# Fitting a nanobody to a PqqD family protein

The surface covered by this nanobody lay where the helices of its target, a PqqD family protein from Micromonosporaceae, met a strand and a short loop. It combined exposed backbone with a hydrophobic patch bordered by charged side chains.

Target sequence: MTGAAEPVYRVAPAGTAWRRAGDEIVVLDTTSSVYFGLDRSGALLWTRLVDGATSTELVAALTADTPVPAERAVADVRRFLDALLHHGLIQST

Starting nanobody: QVQLVETGGGLVQPGGSLRLSCTASGFLLKSYDVTWYRQAPGKQRELVAVIGHMINNTNYTDSVRGRFTISRDNTKNMVYLQMNSLKPEDTAVYYCNVPELGSWGQGTQVTVSS

Predicted starting complex, target first:
Amino acid sequence: MTGAAEPVYRVAPAGTAWRRAGDEIVVLDTTSSVYFGLDRSGALLWTRLVDGATSTELVAALTADTPVPAERAVADVRRFLDALLHHGLIQST
Amino acid sequence: QVQLVETGGGLVQPGGSLRLSCTASGFLLKSYDVTWYRQAPGKQRELVAVIGHMINNTNYTDSVRGRFTISRDNTKNMVYLQMNSLKPEDTAVYYCNVPELGSWGQGTQVTVSS
């Protein structure tokens, strides 16, 4: 196993569909037929997660888009990732 | 100056519906989790509903689950509480709150006649 590499998070390849609606994204869990709305910031992070991203990369993307304190961005990304993991919309490697 | 204002309360019959609104001035609600609390006379304030920011994940206290819906409209800088199938025990002053900022509104009275 390699050293202390950060986990890479990625949109779950099975059971997840999504589409952009303006600045926002609608995500469908196709196994439960539950929809989730992502606002502009959530949509920004989601598009990174489609290709795979670490928490550090997500924080950088969020702070580049929105001028917020670093601790706020870290907390926001962690809560966002936790919610997505809880609903089975993303996975880590 | 940051402020939250609740509107939409009133008198309604059991089984009726109301939609409460929370408007913010001085800051953007889109950047924060928003909660609704309620307080009946002589009781402690009770969490009712939470909506996250970035993803519209929601959570509710058990007594309102399936009857109440929290939502947000970031273009209007507003958060709503849709209350359906209202019961006399839902009678309370309802408050919106942004926990991160410790900001509270003055509240809006909801009265469900028995």
């Amino acid at each position: 196993m390699t050293g202390a590499a950060e986990p890479v998070y990625r949109v779950a390849p099975a059971g997840t569909a999504w589409r952009r609606a303006g600045d926002e994204i609608v995500v469908l869990d196709t196994t439960s037929s539950v929809y989730f709305g992502l606002d502009r910031s959530g949509a920004l992070l989601w598009t990174r997660l489609v290709d795979g991203a670490t928490s550090t990369e997500l924080v950088a993307a969020l702070t580049a888009d929105t001028p917020v304190p670093a601790e706020r961005a870290v907390a926001d990304v962690r809560r966002f990732l936790d919610a997505l993991l809880h609903h089975g919309l993303i996975q880590s490697t | 100056q940051v402020q939250l204002v609740e509107t939409g309360g009133g008198l309604v019959q059991p089984g009726g519906s109301l939609r409460l609104s929370c408007t913010a001035s001085g800051f953007l609600l889109k950047s924060y989790d928003v909660t609704w609390y309620r307080q009946a006379p002589g009781k402690q304030r009770e969490l009712v509903a939470v909506i996250g920011h970035m993803i519209n994940n929601t959570n509710y206290t058990d007594s309102v689950r399936g009857r109440f819906t929290i939502s947000r409209d970031n273009t209007k800088n507003m958060v709503y509480l849709q209350m359906n199938s209202l019961k006399p025990e839902d009678t309370a002053v309802y408050y919106c709150n942004v926990p991160e900022l410790g900001s509270w509104g003055q509240g809006t009275q909801v009265t469900v006649s028995s």

Residues are numbered sequentially along each chain, without an antibody numbering scheme. All the structures and binding effects described here were predicted by computer, and none was measured.

In the starting model, the binder's CDR2 loop placed M54 and I55 on the hydrophobic patch around target F80 and made backbone hydrogen bonds to target G37 and D39. CDR1 and CDR3 met the target's R72, and CDR1 also reached R79. Each trial made one or two replacements in the template, meaning the best design up to that point.

1. S31K and I55F came together. Binder S31 had made a backbone hydrogen bond to target R72, while I55 had rested against target F36, L38 and F80. The variant ranked lower and was dropped. It had no reliable pose; the bulky ring may have fitted the patch poorly, or lysine may have been repelled by R72.

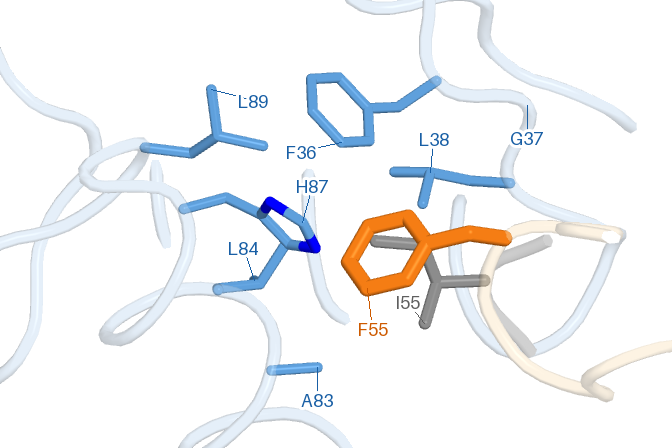
I55F, with the old side chain in gray, the new one in orange and target residues including F36, L38 and L84 in blue. Dashes in these pictures mark polar contacts in a single prediction; the description keeps to bonds found in a majority of the models.

2. N56G removed a binder side chain that hydrogen-bonded to the backbone of target G37, and E100D shortened one that formed a salt bridge with target R72. The modelled interface deteriorated, so the template stayed. No dependable pose emerged to show whether a looser loop or a shorter reach mattered more.

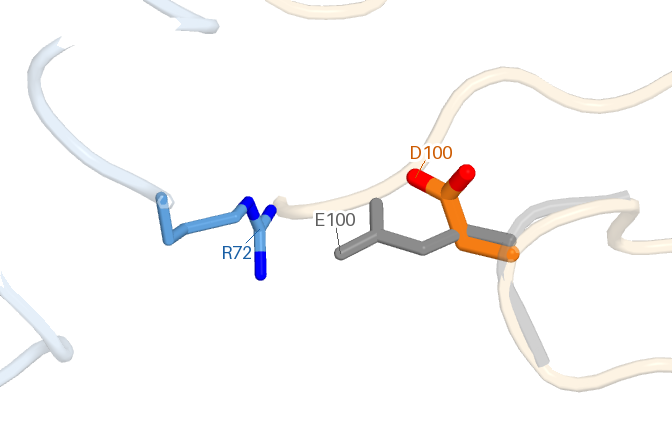
E100D and target R72, with the variant laid onto the template's pose.

3. N57D put a negative charge on a CDR2 residue that had only grazed target A83 and H87. This design ranked higher and became the template. D57 lay against target F36 and H87 and hydrogen-bonded to the histidine. Aspartate is about the size of asparagine but a stronger hydrogen-bond acceptor, which probably suited that partner.

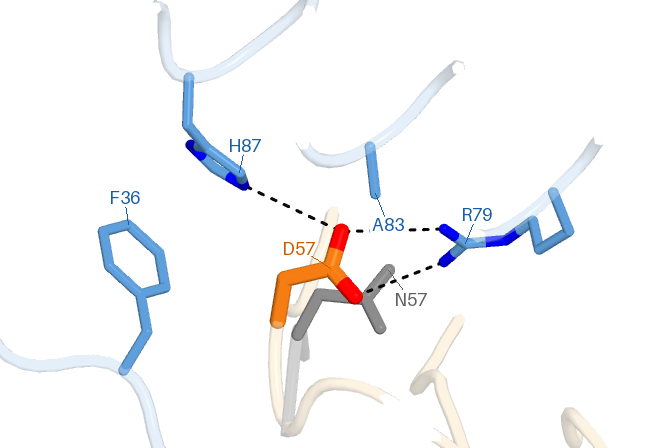
N57D among target F36, R79, A83 and H87.

4. I55L moved the branch point of the binder side chain lying on target F36, L38 and F80. The variant ranked far lower and was set aside. It could not be placed with confidence, leaving the result unexplained by contacts. Since size and hydrophobicity hardly changed, this template may have been sensitive to shape here.

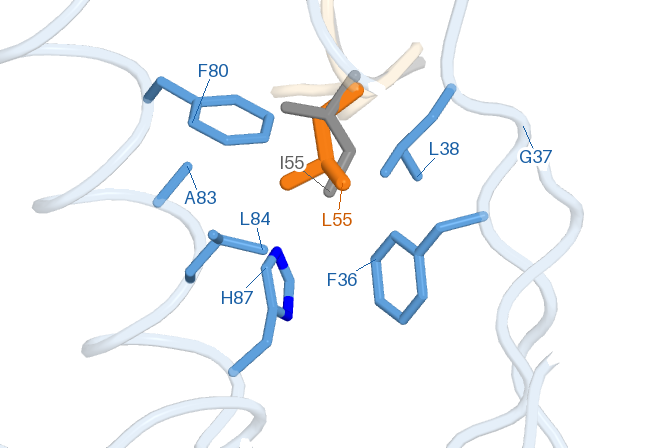
I55L beside target F36, L38, F80 and L84.

5. Y32F took the hydroxyl off a CDR1 ring that leaned on target R72. The ranking was essentially unchanged, and the template kept tyrosine. Phenylalanine leaned on R72 too, suggesting that the ring supplied the useful contact at this stage.

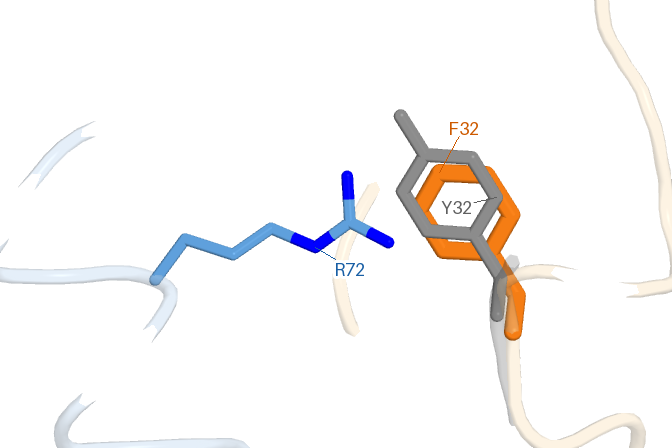
Y32F next to target R72.

6. D33G was paired with I55F. Binder D33 had formed a salt bridge with target R79, and I55 had covered target F36, L38 and F80. The modelled interface deteriorated sharply, and neither replacement was kept. With no trustworthy pose, a lost charge pair combined with a crowded patch was only a plausible explanation.

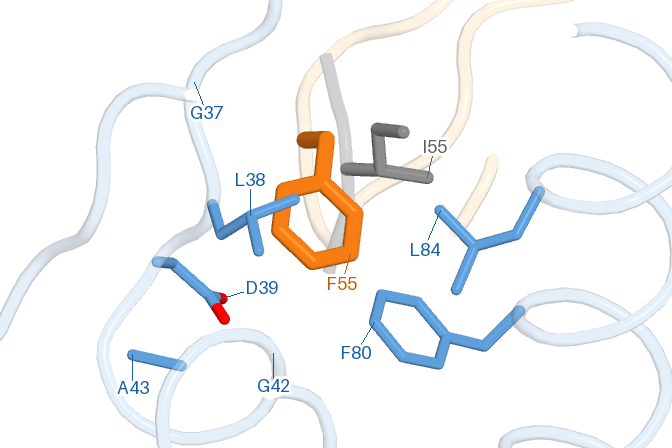
I55F laid onto the template's pose, near target L38, D39, F80 and L84.

7. M54R replaced a binder methionine nestled among target S41, G42, L45, D76 and F80, its backbone hydrogen-bonded to that of D39. The design ranked far below the template and was discarded. No convincing pose was found, probably because arginine's large, charged tip is costly to bury in a partly hydrophobic pocket.

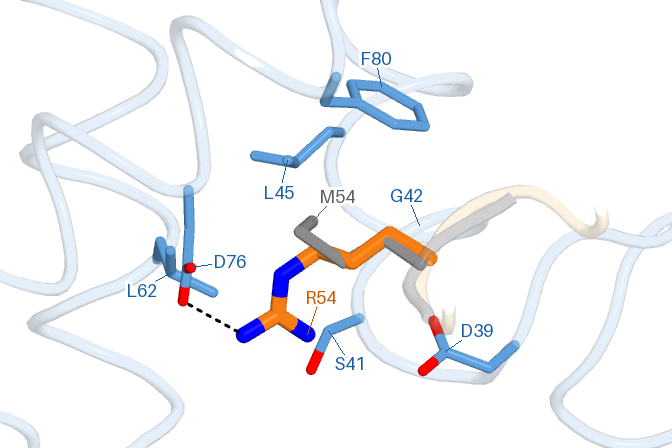
M54R among target S41, G42, L45, D76 and F80.

8. I55T altered the binder's contact with target F36, L38 and F80, while D57Y replaced the aspartate that touched F36 and hydrogen-bonded to H87. A large deterioration of the modelled interface left the template in place. The pose was uncertain, but threonine offered less hydrophobic surface and tyrosine lacked the compact carboxylate, so either could have contributed.

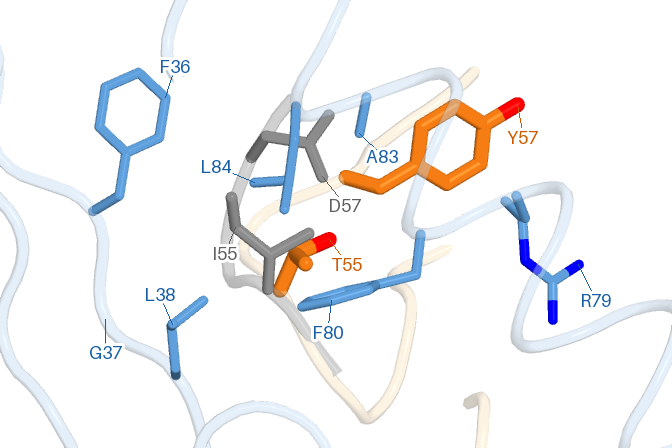
I55T and D57Y with target F36, L38, F80 and A83.

9. H53D and M54Y changed neighbours in CDR2. In the template, H53 only brushed target D39, R72 and D76, whereas M54 filled the pocket by target L45 and F80. The pair ranked much lower and was abandoned. No reliable placement emerged. Tyrosine may have been too bulky, or the new aspartate too close to the target's acids.

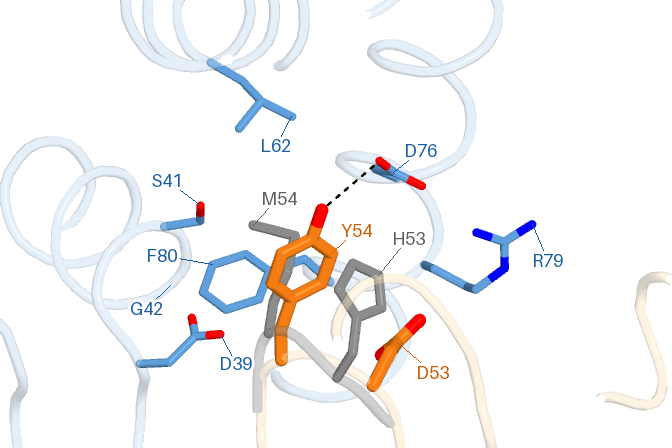
M54Y and H53D near target D39, G42, D76 and F80.

10. G52E added a side chain where the binder had no steady target contact. With it came E100D, at a residue that formed a salt bridge with target R72 but also sat near the like-charged D76. The modelled interface deteriorated badly, and the template stood. Without a credible pose the cause stayed open, although CDR2 may have needed glycine's small size.

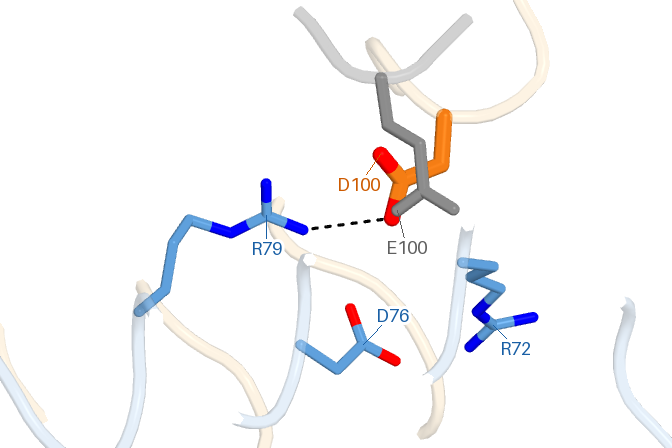
E100D with target R72, D76 and R79.

11. S31D changed the binder residue whose backbone bonded to target R72, and I55S changed the one seated on target F36, L38 and F80. Ranking far lower, this variant went no further. Its pose was unresolved. Small, polar serine would be expected to cover the patch poorly, though its effect was not isolated.

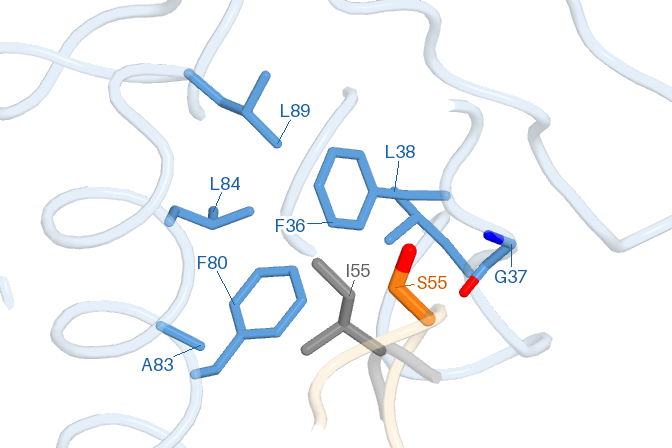
I55S laid onto the template's pose, beside target F36, L38 and F80.

12. N56R and N59R brought arginines into CDR2. N56 had hydrogen-bonded to target G37 through both backbone and side chain, while N59 had scarcely reached target H86. The modelled interface improved, and both replacements entered the template. R56 kept the backbone bond and gained a salt bridge with target E24, and R59 settled against target A83 and H86. Longer side chains apparently reached new partners, but the credit could not be divided.

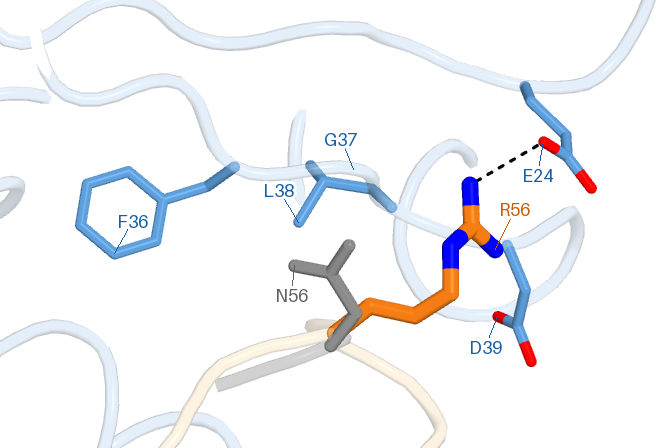
N56R with target E24 and the stretch from F36 to D39.

13. M54F put a ring at the binder position enclosed by target G42, L45 and F80, and R56G removed the side chain paired with target E24. The result ranked far lower and was not retained. It lacked a dependable pose. Every variant that replaced M54 had fared similarly, hinting that the pocket preferred a slender, uncharged chain, though losing R56 may also have hurt.

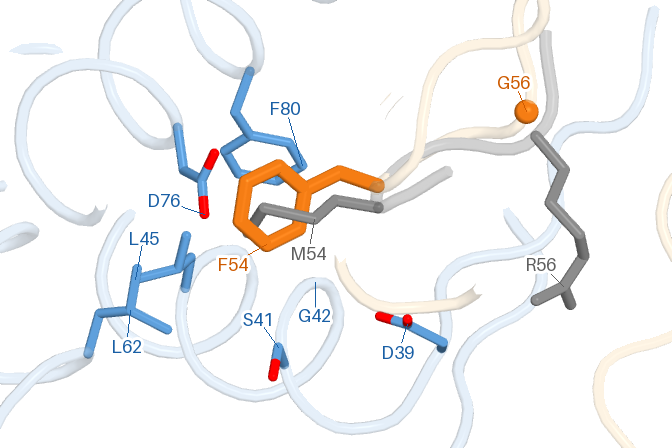
M54F and R56G with target D39, G42, L45 and F80.

14. D33E lengthened a binder acid that, in this template, made only glancing contact with target R79. The modelled interface deteriorated, so aspartate stayed. E33 pressed against R79 and binder Y32 gained a hydrogen bond to target R72, while binder R59 lost its contact with target A83. These mixed changes did not clearly explain the result.

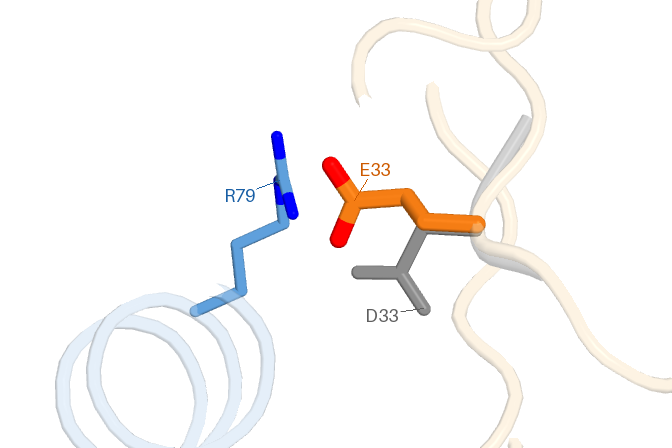
D33E beside target R79.

15. Y32W enlarged a binder ring that now only skimmed target R72, and R56A trimmed the arginine that reached target E24. The design ranked below the template, which was kept. W32 lay against R72, binder D33 gained contact with target R79, and A56 preserved the backbone bond to target G37. Losing the E24 salt bridge may have outweighed the added packing.

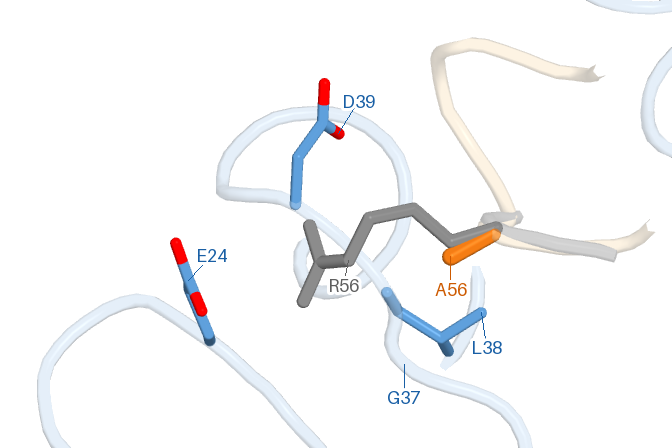
R56A with target E24, G37, L38 and D39.

16. R56G was combined with P99E. Binder R56 had engaged target E24 and G37, while P99 in CDR3 had hardly met target R79. This pair ranked lower and was left behind. E99 formed salt bridges with target R78 and R79, and binder Y32, D33 and I55 gained contacts, but G56 lost both the salt bridge and the backbone bond. The hold on the target's strands was possibly worth more than those gains.

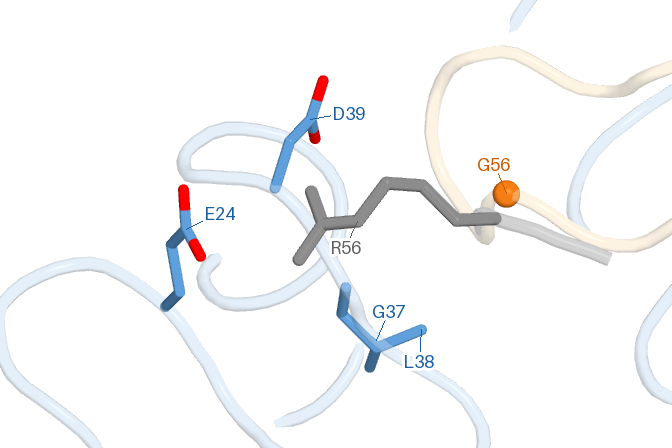
R56G near target E24, G37, L38 and D39.

17. S31E changed a binder residue now in faint contact with target R72, while R56N returned the partner of target E24 to asparagine. The modelled interface deteriorated, and the template was unchanged. E31 found no steady partner, N56 bonded to target G37 without reaching E24, and binder R59 slipped off target A83. This again suggested a role for R56, although it was never replaced alone.

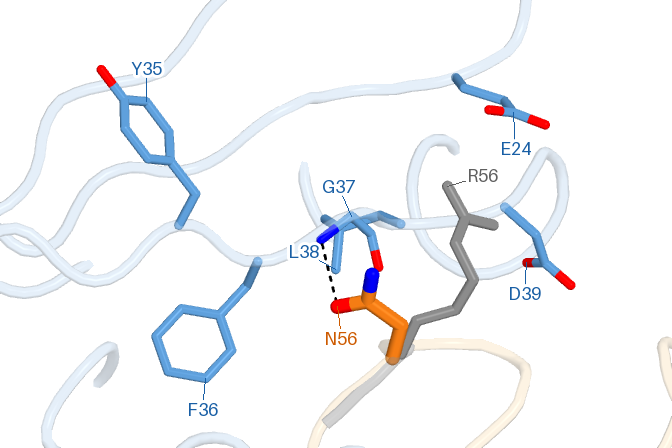
R56N with target E24 and the stretch from Y35 to D39.

18. I55L was tried with E100T. Binder I55 had rested on target F36, L38 and F80, and E100 had paired with target R72 while lying near the acidic D76. The design ranked far higher and became the template. L55 kept the old contacts and extended to target A83 and L84, while T100 gave up the salt bridge and touched target A75. Binder Y32 gained a hydrogen bond to R72, and D33 closed against target R79. Broader packing and relief of repulsion from D76 may both have helped. Because I55L alone had ranked far lower in trial 4, any benefit of leucine presumably depended on T100, the arginines added since, or both.

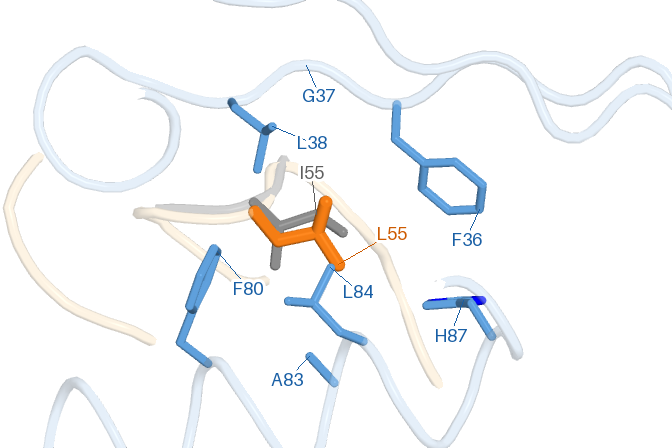
I55L among target F36, L38, F80, A83 and L84.

The design from trial 18 was the best overall. It carried I55L, N56R, N57D, N59R and E100T, ranked far higher than the start and had a confidently predicted interface.

Final nanobody: QVQLVETGGGLVQPGGSLRLSCTASGFLLKSYDVTWYRQAPGKQRELVAVIGHMLRDTRYTDSVRGRFTISRDNTKNMVYLQMNSLKPEDTAVYYCNVPTLGSWGQGTQVTVSS

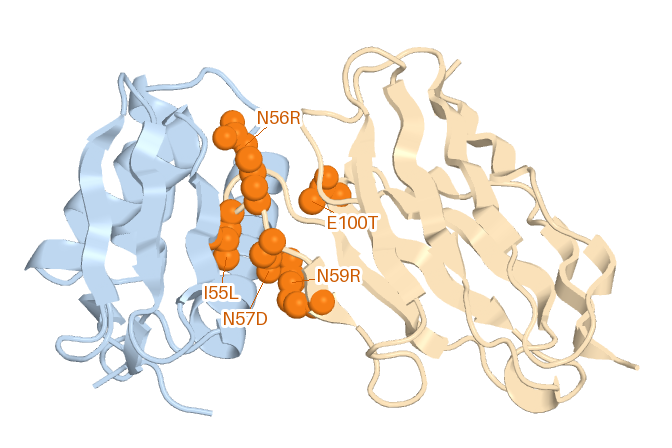
The final complex, with the target in pale blue, the binder in pale orange and side chains that differ from the start as orange spheres.

The predictions favored a binder whose CDR2 carried the interface. At its centre were a flexible methionine at 54, in the pocket by target L45 and F80, and an aliphatic side chain at 55 over target F36, L38 and F80, with leucine succeeding only in the final combination. Backbone hydrogen bonds from binder positions 54 and 56 held the loop against target D39 and G37.

Around that core, the models favored arginine at binder position 56 to reach target E24 and aspartate at 57 to bond with target H87. Arginine at 59 lay on target A83 and H86, despite the like charge of R79 nearby. Outside CDR2, the preferred binder had an aromatic ring at 32 against target R72, a short acid at 33 facing R79, and a small, neutral threonine at 100.

The predictions disfavored variants with charged or aromatic residues at binder position 54, aromatic or small polar ones at 55, aspartate at 100, or a short side chain in place of R56, although most of that evidence came from paired replacements. Added contacts with the target's arginines were not enough to lift a design that also gave up contacts in CDR2.